# Shaping a Minibinder Against HPr

The target was an HPr family protein from Domibacillus enclensis, and the binder was a helical miniprotein of 71 residues. The site was a largely hydrophobic surface formed by target helices and neighboring loops.

Target sequence: MVECCVNIAAGTGFARLAVKLSETARLYTADLFVQYEDKTVHIKGCAESIMDVMALPIKPGVCIQLKAVGIDEQKALQAAKMHMKN

Starting binder sequence: SRSERILEEILEKLDEHRDGPAKDLAEEILRELEKLAKMAEDMDDKKMTRIAKMLIRVAKHYIKEVEEANN

Computed backbone of the complex, before any changes:
């Protein structure tokens, strides 16, 4: 398992984040997770996981935790991290 | 690209209504997403087609939940 903490840039919305993470999850074998406070969402590349991310009480400037678990976990985490920076 | 611009506009509307858009806005978003999906299919843009179709499901769920929650 690999993980990192990422700050949400101003102007980055949670809907945009949910879509970008969903697309990343489809490209890799690793399981991708978003954690904020006591809530964890398994990103599955589906509408339900998009809605779960959008329901997180995330606002600009907060730090969220990305986790990746799997054979290609480093690549999956780096790809997800790049979408957060934009 | 124009499809990426349309997508970003839709995502901004969703972000502005975190607790779920009102039915009228959700229906507007659905129409925009259906247009985006058609445009992406015509361009053979498989990634954009997939994204638009997932968001169509999201918009339809919002519309259905608003209808079921009215009392």
């Amino acid at each position: 398992m690999v993980e990192c903490c990422v700050n949400i840039a101003a102007g980055t919305g949670f809907a945009r984040l949910a879509v970008k993470l969903s697309e990343t999850a489809r490209l890799y074998t690793a399981d991708l997770f978003v954690q904020y406070e006591d809530k964890t969402v398994h990103i599955k590349g589906c509408a339900e996981s998009i809605m779960d991310v959008m329901a997180l009480p995330i606002k600009p400037g907060v730090c969220i935790q990305l986790k990746a678990v799997g054979i290609d976990e480093q690549k999956a985490l780096q790809a997800a991290k790049m979408h957060m920076k934009n | 690209s124009r499809s990426e611009r349309i997508l970003e506009e839709i995502l901004e509307k969703l972000d502005e209504h975190r607790d779920g858009p009102a039915k009228d806005l959700a229906e507007e978003i659905l129409r925009e997403l259906e247009k985006l999906a058609k445009m992406a299919e015509d361009m053979d843009d498989k990634k954009m087609t997939r994204i638009a179709k997932m968001l169509i499901r999201v918009a339809k769920h919002y519309i259905k939940e608003v209808e079921e929650a009215n009392n």

Target residues A15, V19, A47, I50, M51 and M54 made up the nonpolar center, bordered by charged R16, E23 and R26 and by accessible backbone around F14 and L56 to I58. The binder met this surface with helices 1 and 3.

All structures and binding outcomes here were predicted by computation, and none came from an assay. Each variant was made from, and compared with, the best design so far, called the baseline. Below, residues belong to the binder unless marked as the target's.

## 1. A22->S

A22 sat in a loop, without lasting contact with the target. Serine there was a predicted improvement on the baseline and was carried forward.

S22 made no steady contact either, but R18 gained packing and a backbone hydrogen bond with target M54, while Y62 loosened from that residue. The serine may have acted indirectly, by adjusting the loop near R18.

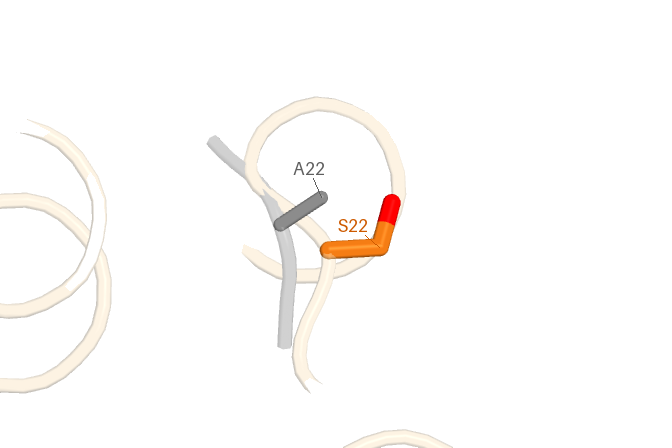
A22->S, with the old side chain gray and the new one orange; target residues, blue in other close-ups, are too distant to appear. Throughout, dashed lines are the polar contacts of just the one model drawn; the description keeps to bonds found in a majority of the models.

## 2. K35->T

K35, on helix 2, had no regular partner on the target. The computed verdict on threonine was inconsequential, and the baseline stood. T35 also stayed out of the interface, which probably explains why losing the charge mattered little.

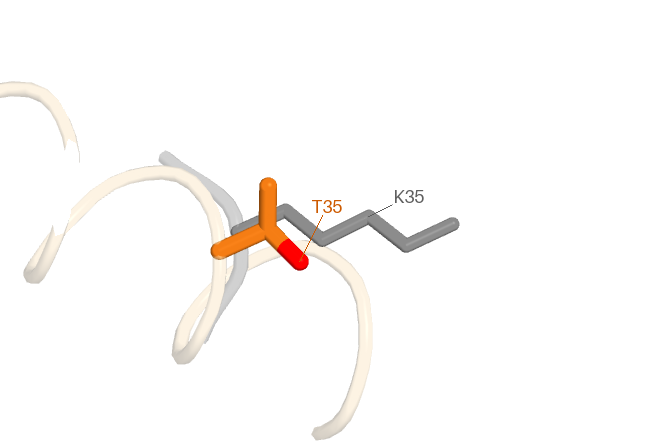
K35->T, with no target residue near enough to draw.

## 3. E8->M/L14->N/V58->M/Y62->H

E8 formed a salt bridge with target R16, and L14 touched target A15. V58 nestled among target A47, I50 and M51, while Y62 grazed target M51 and M54. Together, the mutations were predicted to hurt binding severely, and they were discarded.

The variant could not be placed reliably on the target. Losing a charge pair, making position 14 polar and crowding position 58 were all plausible causes, but could not be separated.

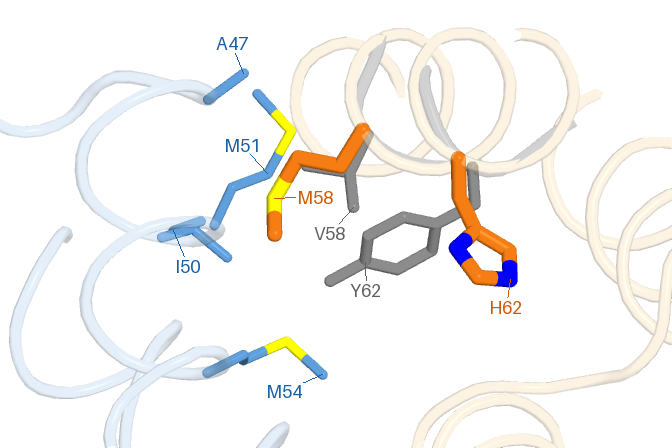
V58->M and Y62->H laid onto the earlier pose, beside target A47, I50, M51 and M54.

## 4. E68->A

E68 lay near the end of helix 3, clear of the interface. The modelled variant looked like neither a better nor a worse binder than the baseline and was not kept. Alanine suits a helix, but it found no target partner here.

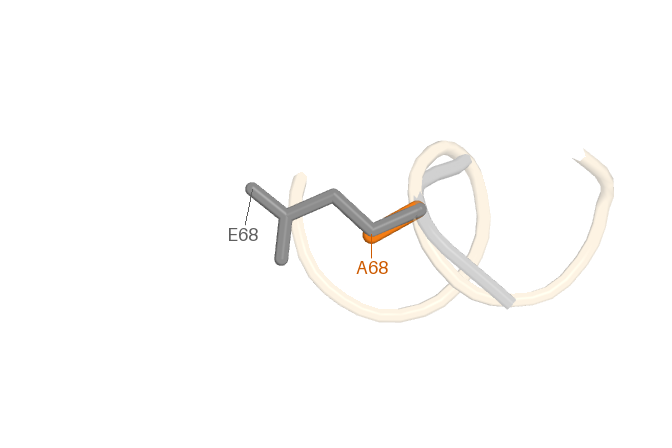
E68->A, with no target residue within drawing range.

## 5. E8->F/D15->A/K47->Q/I51->R

E8 paired with target R16. D15 lay against target G13, F14 and A15, hydrogen bonding to the backbone of the last two. K47 brushed target E23, and I51 covered target V19 and E23. The prediction was a large regression from the baseline, which was retained.

No dependable binding arrangement emerged. Alanine cannot supply aspartate's side-chain hydrogen bonds, and arginine may fit poorly beside target V19, although no single mutation could be blamed.

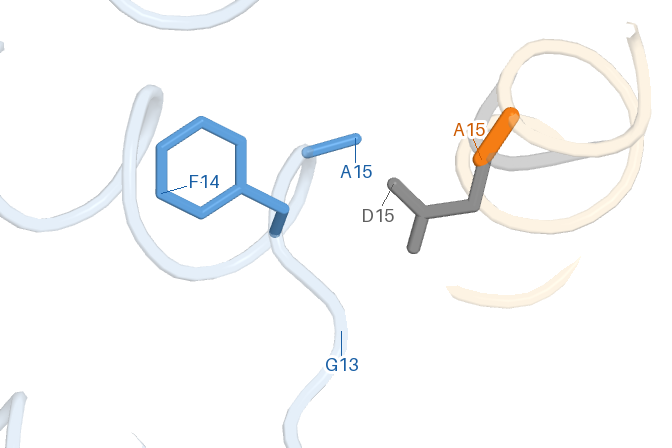
D15->A laid onto the earlier pose, beside target G13, F14 and A15.

## 6. D15->E/R18->M/I51->F/R57->I

D15 bonded to the target backbone at F14 and A15, and R18 did so at target M54, L56 and I58. I51 touched target V19 and E23, and R57 formed a salt bridge with target E48. The combination was computed to be detrimental and was dropped.

E15 kept the backbone bonds, and F51 kept isoleucine's partners. I57 rested on target A47 without the salt bridge, while M18 retained only packing with target M54. Methionine's inability to replace arginine's hydrogen bonds was one likely contributor.

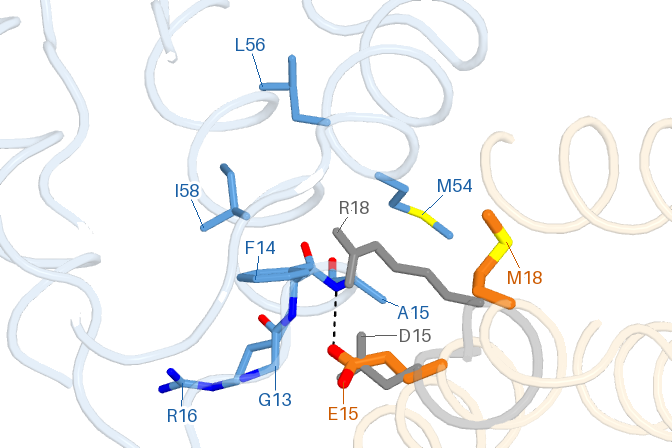
D15->E and R18->M, with target G13 to R16, M54, L56 and I58.

## 7. D15->K

D15, the partner of target G13, F14 and A15, was next changed alone. Lysine was predicted to hurt binding greatly, so aspartate stayed.

K15 merely skimmed target G11 and G13, and its backbone bonds were gone. R18 also lost its bond to target I58, and V58 its contact with target I50. Backbone NH groups at the start of a helix welcome a carboxylate, so a positive side chain unable to accept their hydrogen bonds was probably a poor match.

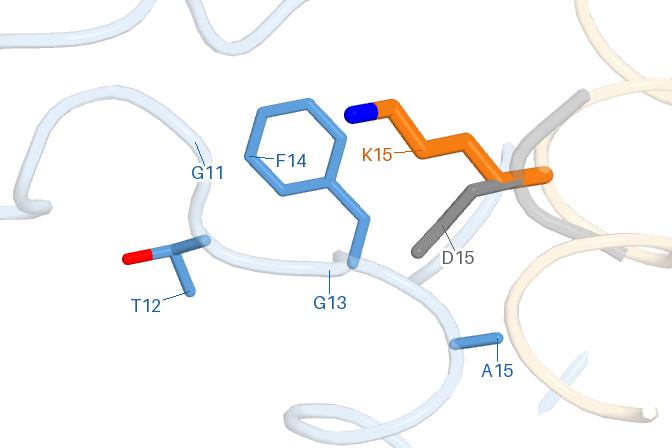
D15->K, with target G11 to A15.

## 8. L14->K/L55->I/V58->M/Y62->K

L14 touched target A15, L55 met target V19, and V58 contacted target A47, I50 and M51. Y62 lay lightly against target M51 and M54. In the prediction, this variant looked like a far worse binder than the baseline, and it was set aside.

Its position on the target was uncertain. Two lysines beside a hydrophobic surface may have been costly, since burying a charge strips away its water, but the other mutations could also have disturbed the fit.

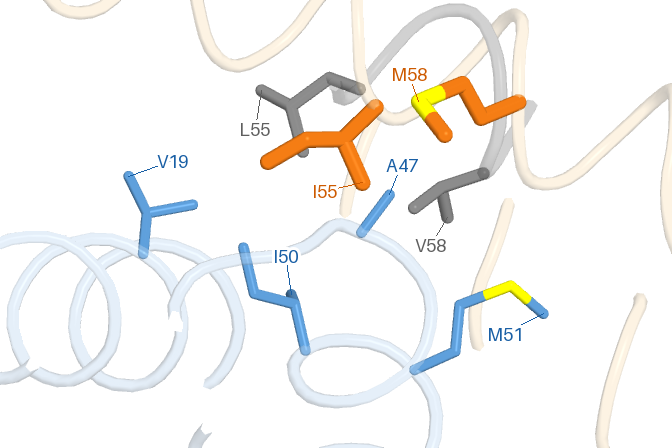
L55->I and V58->M, with target V19, A47, I50 and M51.

## 9. R57->A

In the baseline, R57 reached from helix 3 to pair with target E48. Alanine brought no predicted change and was not adopted.

A57 only just reached target A47. Nearby, L55 gained contact with target I50, and binder M54 lost contact with target A47. The salt bridge seemed dispensable, as charge pairs exposed to water often are.

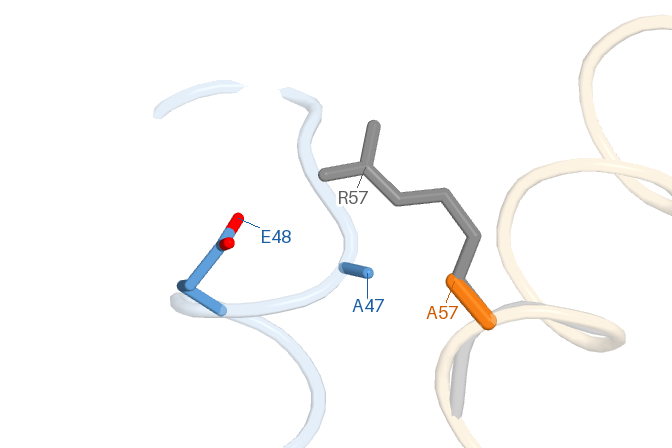
R57->A, with target A47 and E48.

## 10. D15->G/I51->V/M54->L/Y62->Q

D15 held the target backbone at F14 and A15, and I51 touched target V19 and E23. Binder M54 lay against target C46, A47 and I50, while Y62 grazed target M51 and M54. The computed verdict was detrimental, leaving the baseline in place.

L54 preserved methionine's contacts, and Q62 brushed target M54. However, G15 had no stable contact, and the shorter V51 no longer reached target V19. Either loss could have contributed.

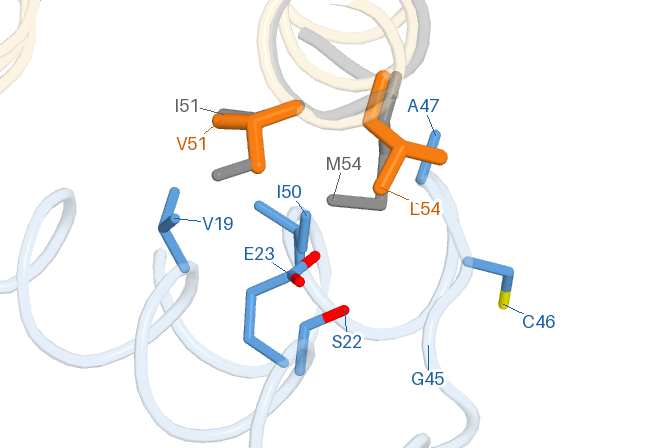
M54->L and I51->V, with target residues including V19, E23, C46, A47 and I50.

## 11. L11->W/D15->F/K47->N/L55->Y

L11 rested on target A15 and R16, next to the backbone bonds made by D15. K47 skimmed target E23, and L55 met target V19. These mutations were predicted to harm binding severely and were not retained.

No trustworthy complex was obtained. Three new aromatic rings may have overfilled the interface, and phenylalanine lacks the hydrogen bond acceptors of aspartate.

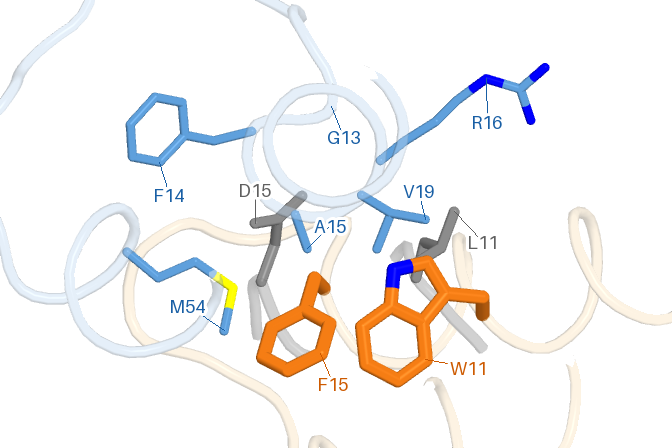
D15->F and L11->W, with target G13 to R16, V19 and M54.

## 12. R57->T

R57, the salt bridge partner of target E48, was changed to a small polar residue. The modelled variant looked no better and no worse than the baseline, which remained.

T57 settled against target A47, which binder M54 ceased to touch. As with alanine, the result suggested that this position did not need a charge.

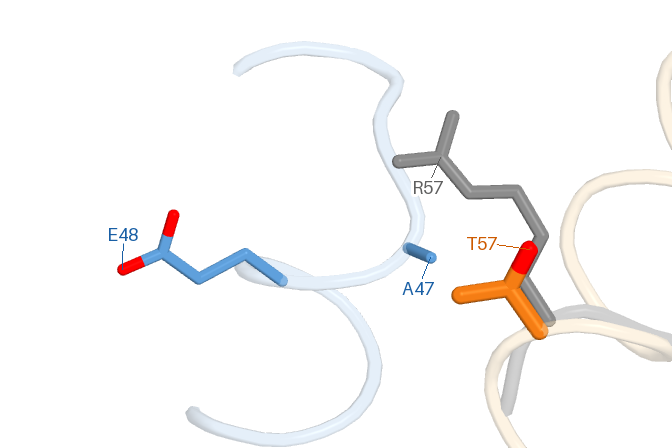
R57->T, with target A47 and E48.

## 13. L55->T

L55, on helix 3, made a hydrophobic contact with target V19. Threonine was a predicted regression from the baseline, so leucine was kept.

T55 scarcely reached target V19. I51 lost that partner too, although L11 gained it, and R18 lost its bond to target I58. The shorter, more polar side chain probably covered this nonpolar patch less well.

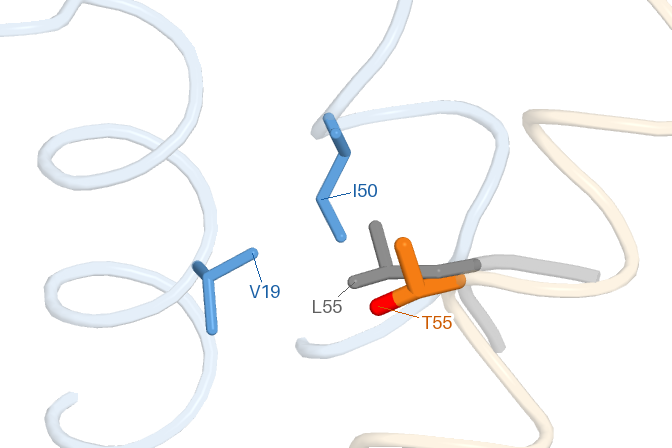
L55->T, with target V19 and I50.

## 14. L11->E/R18->W/K47->R/Y62->M

L11 touched target A15 and R16, and R18 bonded to the target backbone at M54, L56 and I58. K47 brushed target E23, as Y62 did target M51 and M54. The variant was computed to be strongly detrimental and was discarded.

R47 gained a salt bridge with target E23, but E8 lost its own with target R16. E11 lost target A15, M62 had no lasting contact, and W18 held only target M54. The losses along helix 1 probably outweighed the new charge pair.

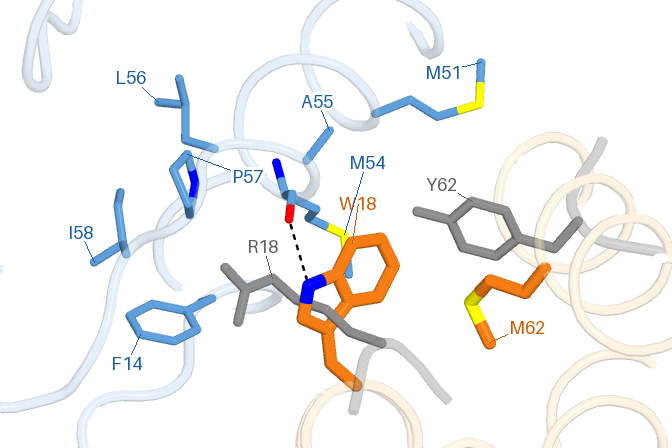
R18->W and Y62->M, with target F14, M51 and M54 to I58.

## 15. D15->V

D15, hydrogen bonded to target F14 and A15, was replaced by a branched nonpolar residue. Valine was predicted to hurt binding greatly and was not kept.

The binder shifted, placing V15 against target M51 and A55, and L11 against target I50 and M54. The salt bridge from E8 to target R16 disappeared. This suggested that aspartate's directional bonds helped set the position of the whole helix.

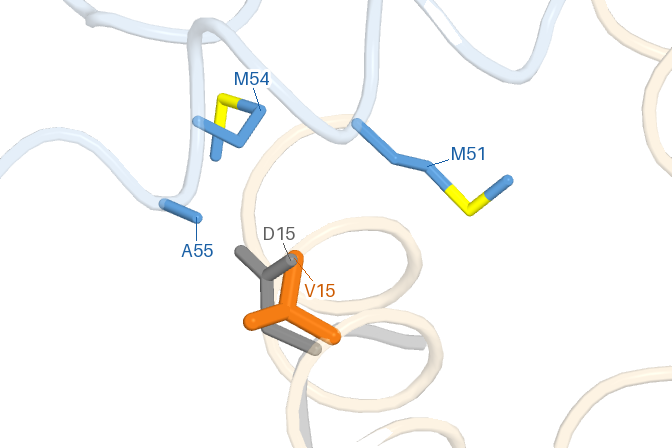
D15->V, with the old binder laid onto the new pose beside target M51, M54 and A55.

## 16. L11->Y/E16->R/E32->L/D44->R

L11 contacted target A15 and R16. E16 on helix 1, E32 on helix 2 and D44 in a loop had no regular target partners. The modelled variant looked like a better binder than the baseline, and all four mutations were carried forward.

Y11 kept leucine's partners and also reached target V19, while the other new residues stayed outside the interface. Broader coverage by the ring was a plausible explanation, but it was never tested alone, and the binder's more positive charge might also have mattered.

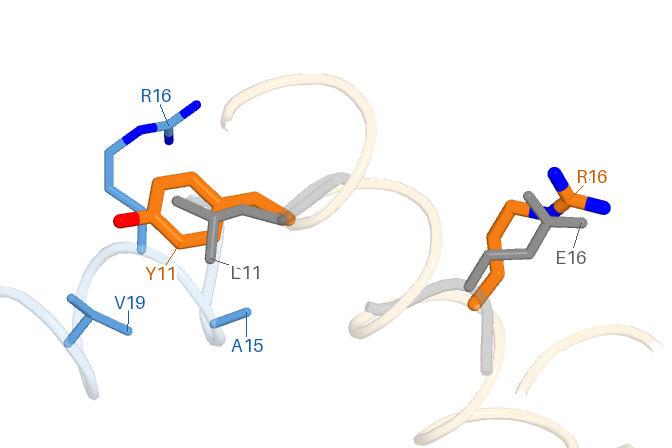
L11->Y and E16->R, with target A15, R16 and V19.

## 17. R57->K

In the new baseline, R57 leaned on target A47. Lysine gave no predicted change, and arginine stayed. K57 made the same contact, consistent with the tolerance already seen for alanine and threonine.

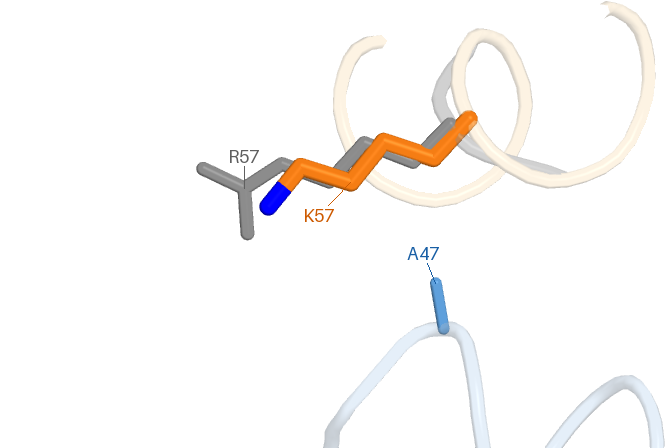
R57->K, with target A47.

## 18. Y11->W/R18->K/L55->I/Y62->F

Y11 covered target A15, R16 and V19, and R18 bonded to the target backbone at M54, L56 and I58. L55 touched target V19 and I50, and Y62 touched target M51. The computed verdict was strongly detrimental, and the baseline stood.

W11 kept tyrosine's partners, F62 added target M54, and I55 lost target I50. K18 still lay against target F14 and M54 but made no backbone bonds. Arginine's branched array of hydrogen bond donors probably mattered beyond its charge, although this variant did not isolate it.

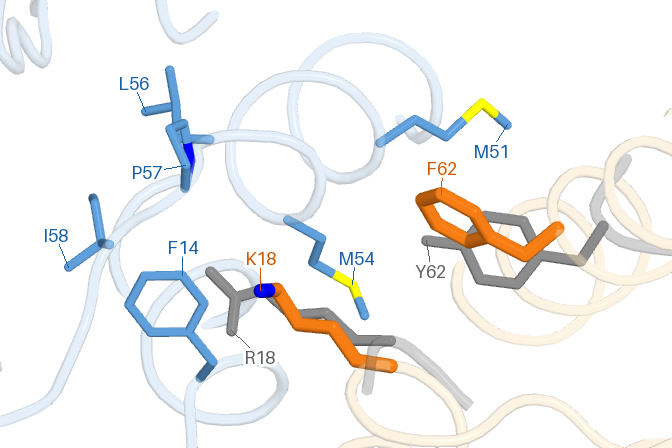
R18->K and Y62->F, with target F14, M51, M54 and L56 to I58.

## The resulting design

The best design was variant 16, which differed from the start by L11->Y/E16->R/A22->S/E32->L/D44->R. It was predicted to bind far better than the starting design, with a confidently modelled interface.

Final binder sequence: SRSERILEEIYEKLDRHRDGPSKDLAEEILRLLEKLAKMAEDMRDKKMTRIAKMLIRVAKHYIKEVEEANN

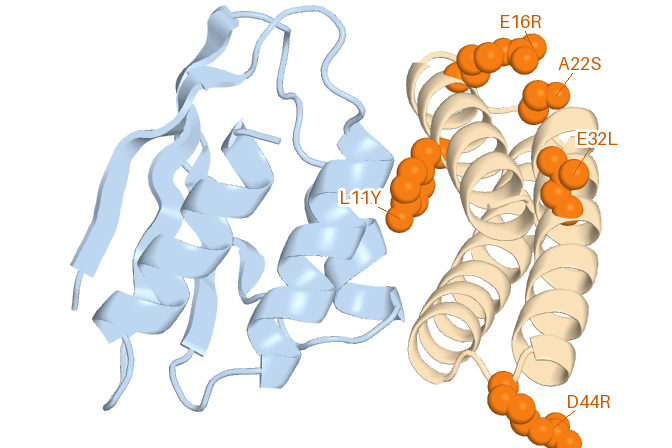
The final complex, with the target pale blue, the binder pale orange and side chains that differ from the start as orange spheres.

## What the target wants from a binder

The predictions favored hydrogen bonds to the target backbone alongside closely fitted hydrophobic packing. Aspartate at position 15, facing target F14 and A15, had the clearest support: every variant replacing it fared worse, including both single mutations. Arginine at 18 also appeared preferred, for its bonds to target M54, L56 and I58, though it was never changed alone.

Around target V19, the favored design used tyrosine at 11, isoleucine at 51 and leucine at 55, where threonine was worse. Binder L14, M54, V58, H61 and Y62 extended the packing, while E8 and R50 paired with target R16 and E23. Their individual contributions were not established. Serine was favored at loop position 22, and positions 35, 57 and 68 tolerated the mutations tried.

The predictions argued against removing the backbone hydrogen bonds or making position 55 small and polar. More tentatively, they discouraged adding charges or several bulky rings against the hydrophobic center.